# Fitting a Minibinder Against a GAF Protein Helix

A glycine, the residue with no side chain, sits among the leucines of a helix in our target, a GAF domain-containing protein from the Terrabacteria group. Facing it is a 63-residue minibinder with three helices.

Target sequence: MNKSEKIEGYELLNLQLKGLLSAQNYTLSNLSNASALLNDFLPNQVFVGFYLYNGEQLILGPFQGGVSCVEIKLGAGVCGEAAEKRQTLIVDNVKEHKNYISCDSRALSEIVVPLIKDGELKGVLDLDASKTSFYDDVDQKYLEEFCHILSEMTDWKFF

Starting binder: NQEILEEYAALPDTPENRKMLRWARIVLYQNPDSEEVREIVREALKVLKRIDKRYAARQAAKQ

Predicted complex (target, then binder):
Amino acid sequence: MNKSEKIEGYELLNLQLKGLLSAQNYTLSNLSNASALLNDFLPNQVFVGFYLYNGEQLILGPFQGGVSCVEIKLGAGVCGEAAEKRQTLIVDNVKEHKNYISCDSRALSEIVVPLIKDGELKGVLDLDASKTSFYDDVDQKYLEEFCHILSEMTDWKFF
Amino acid sequence: NQEILEEYAALPDTPENRKMLRWARIVLYQNPDSEEVREIVREALKVLKRIDKRYAARQAAKQ
């Protein structure tokens, strides 16, 4: 998939997200649909999902893929680091990343995007790919837009 | 909303187009009176047609 095709695919993905989130703002439903959309769009994913911030640490939320870690402390692993810094992190090769937590041995590269609403951390989007260097600046740009839409259109209540 | 869904149904019968029709049905069912949502669904159709045109052009160039 070339760069233009990837960009058009992300444009379509973000329209699909907006449409699905227009009638309601339920956290569980929004994150479940968001993970399904991403997993259907991106090839070579071994994990597509969310970790939710409970005020103390990250807790496994809705996802696609294999079983994963349930609890991640802020600052721990790529997810904990991205959450603590409130910044997107791209890891081209997880085996070379010192602060890496291996929840799935098939993962070779990772992108983590924080979910922020009204200046408050709500969680992170975590994508793990079965190839090294899978994610680049195009993925970062459009996944940050995806996460911005998701964060704004979600109530962040857990019932 | 039926006219928009008919445009999606008229697309070639591919797995991707079937998924998009399913998405469009869900979204319009949940938002039957929203012009904003109709615009989202129409814009997605434009993007989908642009993707299909680019793919067809690339396949023709391989011949």

That glycine is target G19. Target L12, L15 and L20 form a nonpolar strip beside it, with acidic E5, E8 and E11 at one end and S22, A23 and Q24 at the other. Below, residues belong to the binder unless marked as the target's.

All structures and outcomes here are computational predictions about the interface, not measurements. Each step is made from, and compared with, the best design so far, called the reference.

## Along the leucine strip

Q: M20 rests on target L12 and Q16, and I40 on target L15 and K18. What do M20G and I40K do together?

A: They give a predicted loss. G20 hardly reaches target Q16, and K40 keeps only target K18. Lost nonpolar contact and neighboring positive charges are both plausible causes.

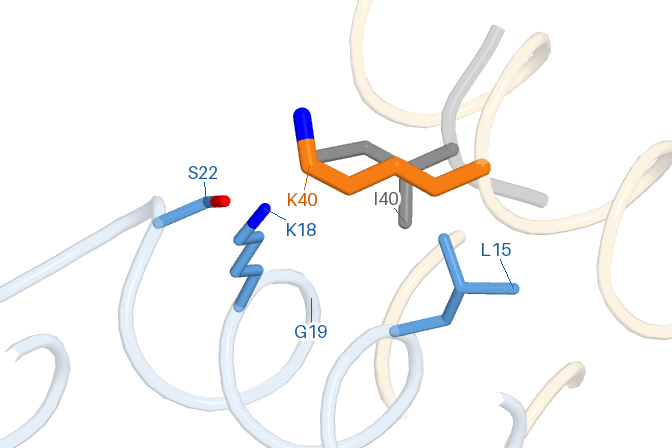
I40K beside target L15, K18, G19 and S22, with the old side chain gray, the new one orange and target residues blue. Only one of the repeated predictions is pictured each time, with dashes for its possible hydrogen bonds; the description keeps to bonds found in a majority of the models.

Q: E43 lies against target L15. How does E43V compare?

A: The prediction is about level, and the reference stays. Valine contacts the same leucine, suggesting that this contact does not depend on charge.

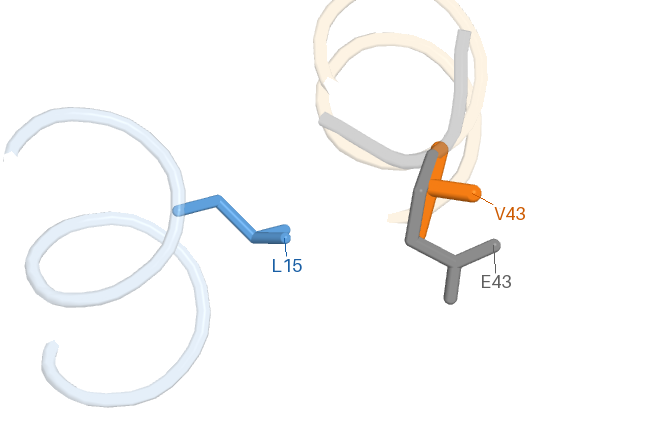
E43V beside target L15.

Q: I26, in helix 2, only grazes target L20. What follows from I26T?

A: The model sees little difference, so I26 remains. Threonine also just brushes the leucine, probably too lightly for its polarity to matter.

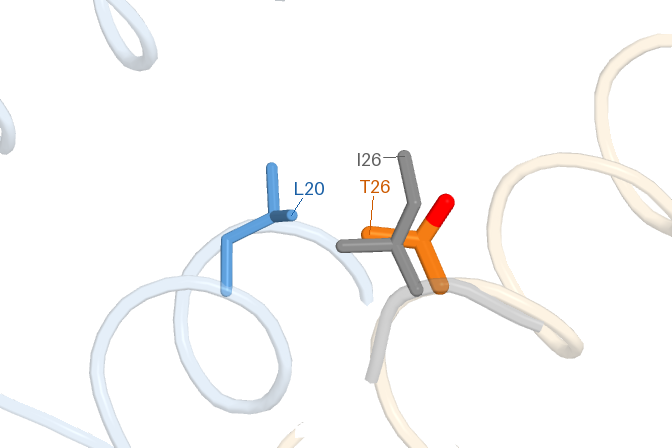
I26T near target L20.

Q: In helix 3, A44 meets target L15 and V47 meets target L12. What about A44G with V47S?

A: This design is less likely to bind, by the model. Both new residues make only faint contact, and I51 loses target E8. Removing nonpolar surface probably loosens the fit, and glycine may also destabilize the helix.

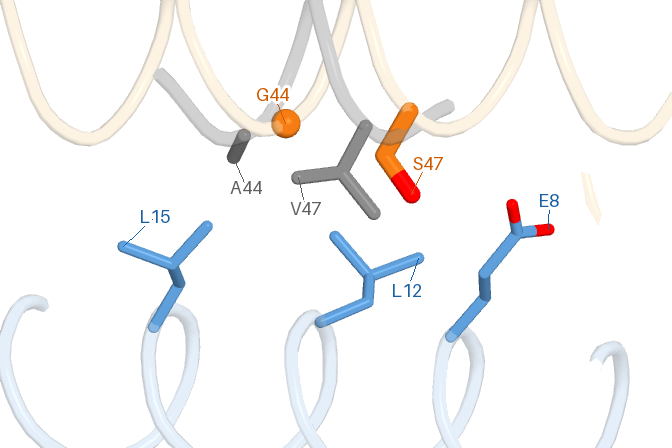
V47S and A44G with target E8, L12 and L15.

Q: Take V47 on target L12 again. What does V47I do?

A: It brings a predicted gain and becomes the reference. I47 reaches target E11 as well as L12. Its extra carbon may fill the space better, though contacts alone do not settle this: A44 and I51 lose packing, and R50 loses its salt bridge to target E11.

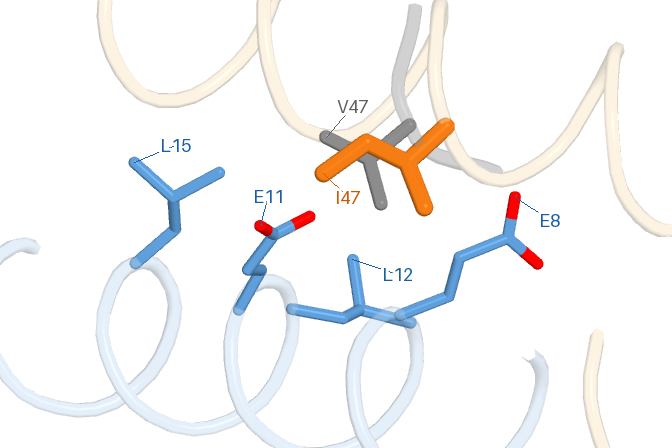
V47I among target E8, E11, L12 and L15.

## Around target G19 and A23

Q: In the binder's loops, P12 has no stable target contact, while N31 touches target A23. How do P12S and N31A fare?

A: The model finds binding more likely, and both changes enter the reference. S12 stays out of contact, A31 keeps target A23, V27 gains it, and V37 settles on target S22 and A23. A smaller residue 31 may allow a closer approach, but neither change is tested alone.

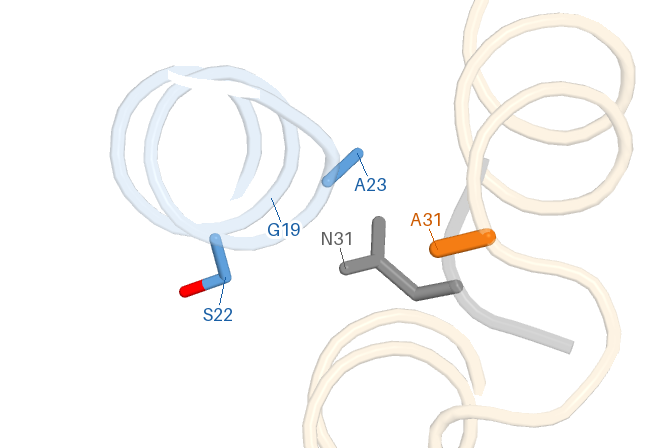
N31A with target G19, S22 and A23.

Q: W23 covers target Q16 and L20 and hydrogen-bonds to that glutamine's backbone, while I47 sits on target L12. What comes of W23T with I47M?

A: A predicted loss results. T23 hydrogen-bonds to target Q16 but no longer reaches L20, while M47 spreads over target E8, E11 and L12. The missing ring is a likely cause, though methionine's flexibility could contribute.

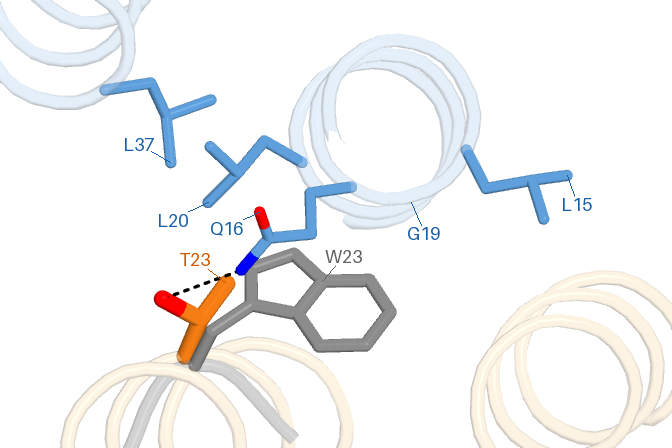
W23T with target L15, Q16, G19 and L20.

Q: I40 now lies across target L15, K18 and G19. Where does I40E leave the design?

A: Less likely to bind, by the model. E40 hydrogen-bonds to target S22 and the backbone of target G19, and keeps target K18, but gives up L15. Those bonds apparently cannot repay the cost of placing a charge on a nonpolar patch.

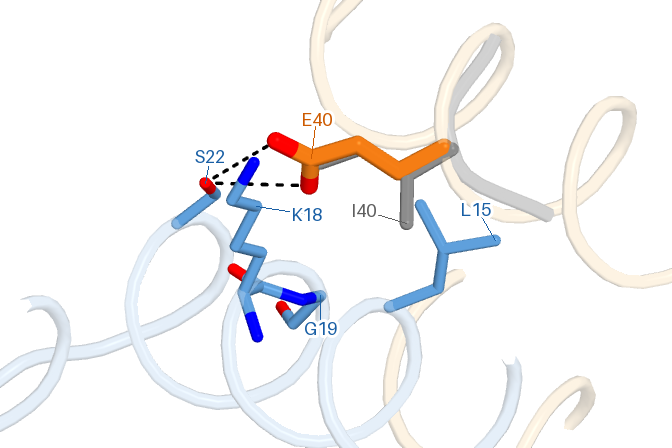
I40E facing target L15, K18, G19 and S22.

Q: V37, early in helix 3, leans on target S22 and A23. What happens with V37H?

A: The change is a predicted loss. H37 merely skims target G19, and both V27 and A31 come off target A23. The ring seems to fit poorly where compact valine sits.

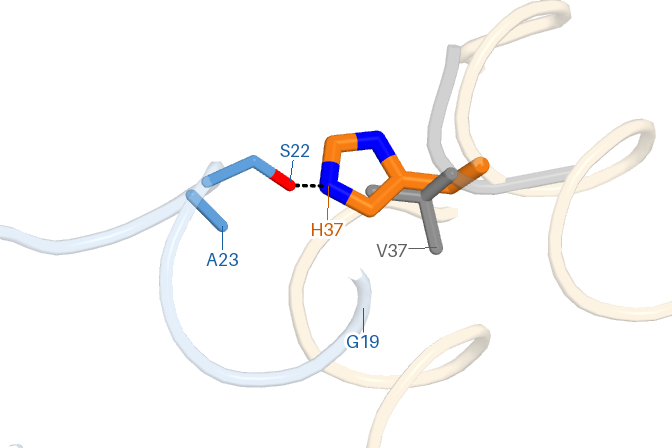
V37H near target G19, S22 and A23.

## The flank and center of the interface

Q: K19, in helix 2, lies against target D40 and forms a salt bridge with it. What is the effect of K19N?

A: Predicted binding holds about steady, and the reference keeps K19. Asparagine scarcely reaches the aspartate, so the bridge appears to add little, as is common for charge pairs exposed to water.

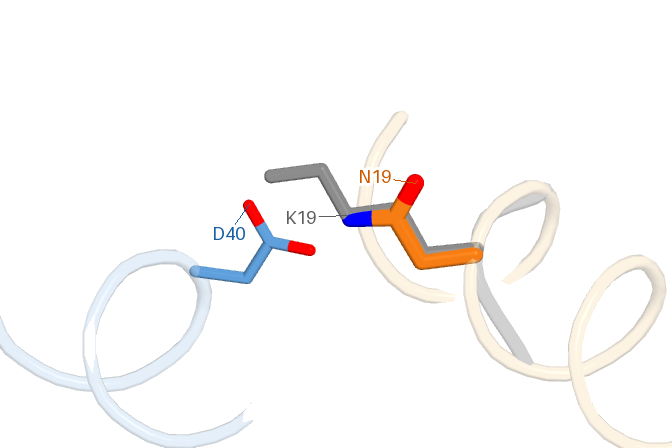
K19N beside target D40.

Q: A31 contacts target A23, and A44 contacts target L15. What if we make A31K and A44R?

A: The predicted loss is large. K31 still touches target A23, while R44 reaches target L12 and Q16, hydrogen-bonding to the latter. M20 loses target Q16, suggesting that arginine crowds the center, although the lysine may share the blame.

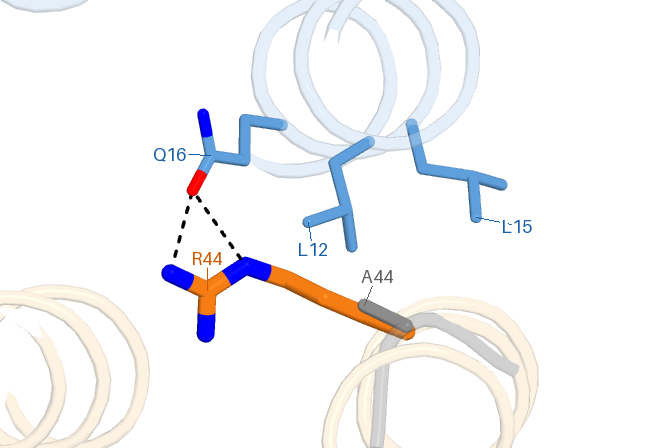
A44R with target L12, L15 and Q16.

Q: W23 spans target Q16 and L20, and I51 rests on target E8. How does W23S with I51D compare?

A: It is far less likely to bind, by the model. Serine loses both the ring's packing and its backbone hydrogen bond, and D51 puts a negative charge near target E8. Contacts around target S22 and A23 also thin out. Lost packing and repulsion probably combine.

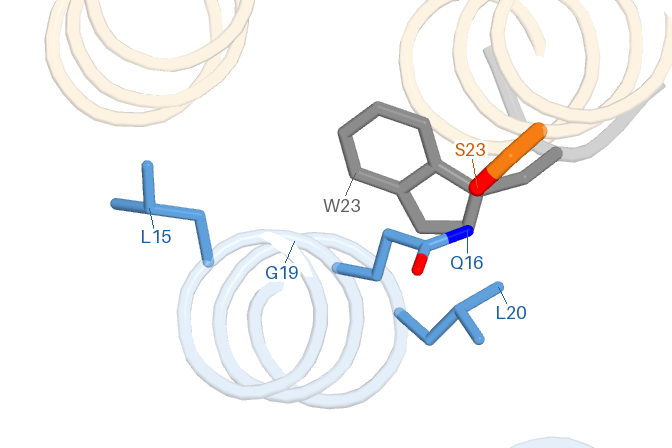
W23S with target L15, Q16, G19 and L20.

Q: K19 pairs with target D40, and V37 meets target S22 and A23. What do K19H and V37N yield?

A: They yield a predicted loss. H19 hydrogen-bonds to target Q16 instead, while N37 keeps only a light touch on valine's partners. Since K19N is tolerated, V37N is the likelier cause, though this step does not isolate it.

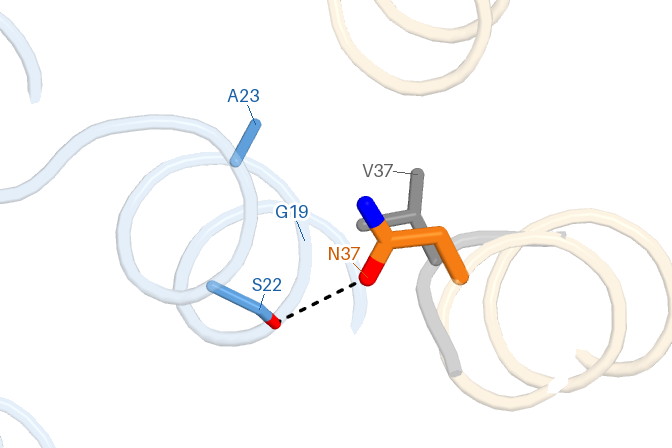
V37N beside target G19, S22 and A23.

Q: Q30 brushes target A23 and Q24, and A44 faces target L15. What about Q30N with A44Y?

A: A large predicted loss follows. The model cannot place the binder reliably, so there are no contacts to interpret. Tyrosine may be too bulky for position 44, as arginine may be, but each comes with a second change.

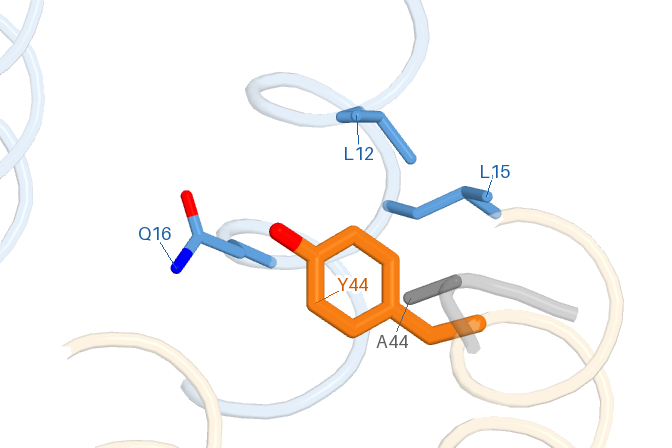
A44Y with target L12, L15 and Q16.

## Helix 2 and the adjoining loop

Q: At opposite ends of helix 2, E16 has no consistent target partner and Q30 grazes target A23 and Q24. What do E16L and Q30K do?

A: Together they give a predicted gain and form the new reference. L16 meets target L12, and K30 lies against target Q24. The pair seems to extend the interface at both ends, with each one's share unknown.

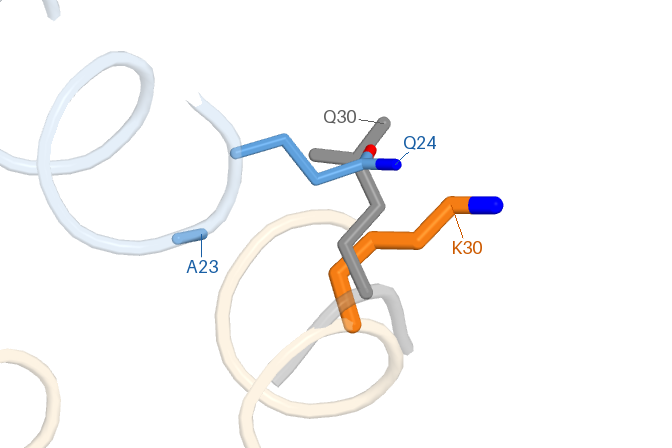
Q30K near target A23 and Q24.

Q: A31 sits against target A23. How does A31W fare?

A: By the model, binding becomes less likely. W31 makes little contact with that alanine, and V27 loses it. K30 also leaves target Q24, and E36 loses a hydrogen bond to target S22. The large ring probably props this end apart.

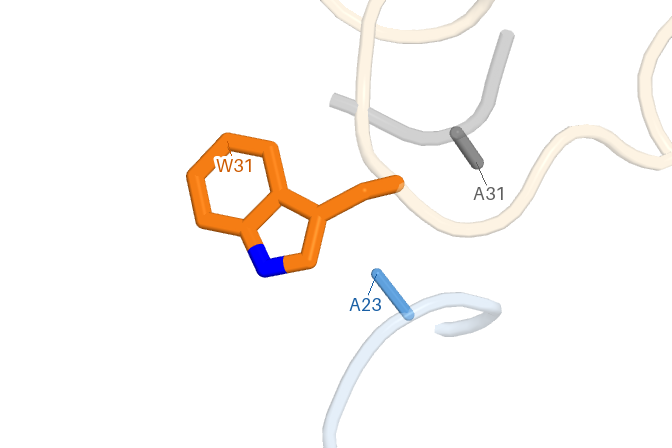
A31W beside target A23.

Q: E6, in helix 1, makes no lasting target contact, and K19 bridges to target D40. What follows from E6D with K19R?

A: The prediction hardly moves, and neither change is kept. D6 remains out of contact, while R19 touches target D40 without a salt bridge, again suggesting that the bridge is dispensable.

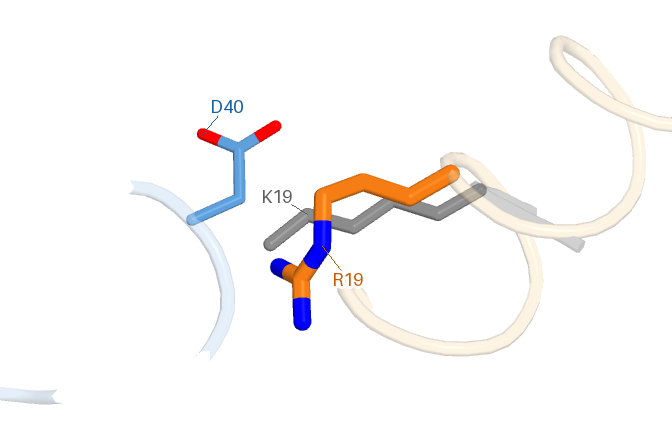
K19R next to target D40.

Q: V27 nestles against target G19, L20 and A23. What does V27T do?

A: It produces a predicted loss. Of those partners T27 retains only the glycine, and E36 loses its bond to target S22. Threonine has nearly valine's shape, so its hydroxyl is probably ill suited to this nonpolar spot.

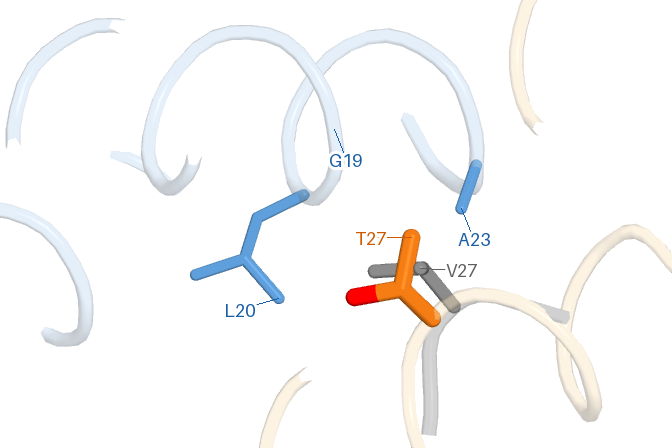
V27T with target G19, L20 and A23.

## The whole interface

The best design of the series carries P12S, E16L, Q30K, N31A and V47I, a large predicted gain over the start.

Final binder: NQEILEEYAALSDTPLNRKMLRWARIVLYKAPDSEEVREIVREALKILKRIDKRYAARQAAKQ

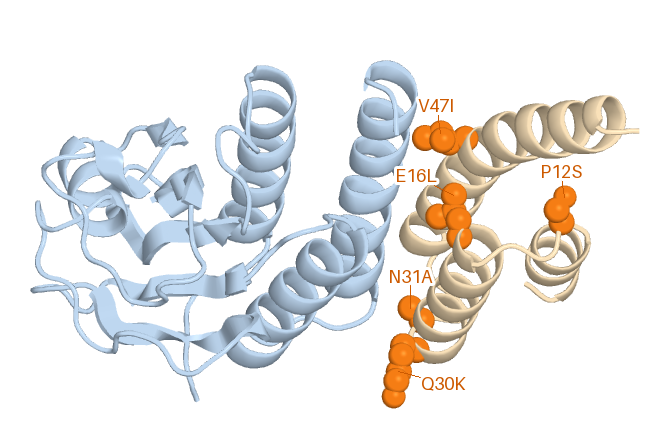
The final complex, with the target pale blue, the binder pale orange and side chains that differ from the start as orange spheres.

The predictions favor a close, nonpolar fit from helices 2 and 3. Single changes support V27 over target G19 and L20, V37 against target S22 and A23, I40 on target L15, and I47 on target L12. Paired changes point to tryptophan at 23, with its broad ring and backbone hydrogen bond, and to alanine at 31 and 44. Also on paired evidence only, they support M20 and the combination of L16 with K30. Positions 19, 26 and 43 appear more forgiving.

The predictions disfavor polar or charged replacements at 27, 37 and 40, bulk at 31 and probably 44, trimming away the central side chains, and possibly an acid at 51 beside target E8. On this surface, new hydrogen bonds are not expected to make up for lost nonpolar packing.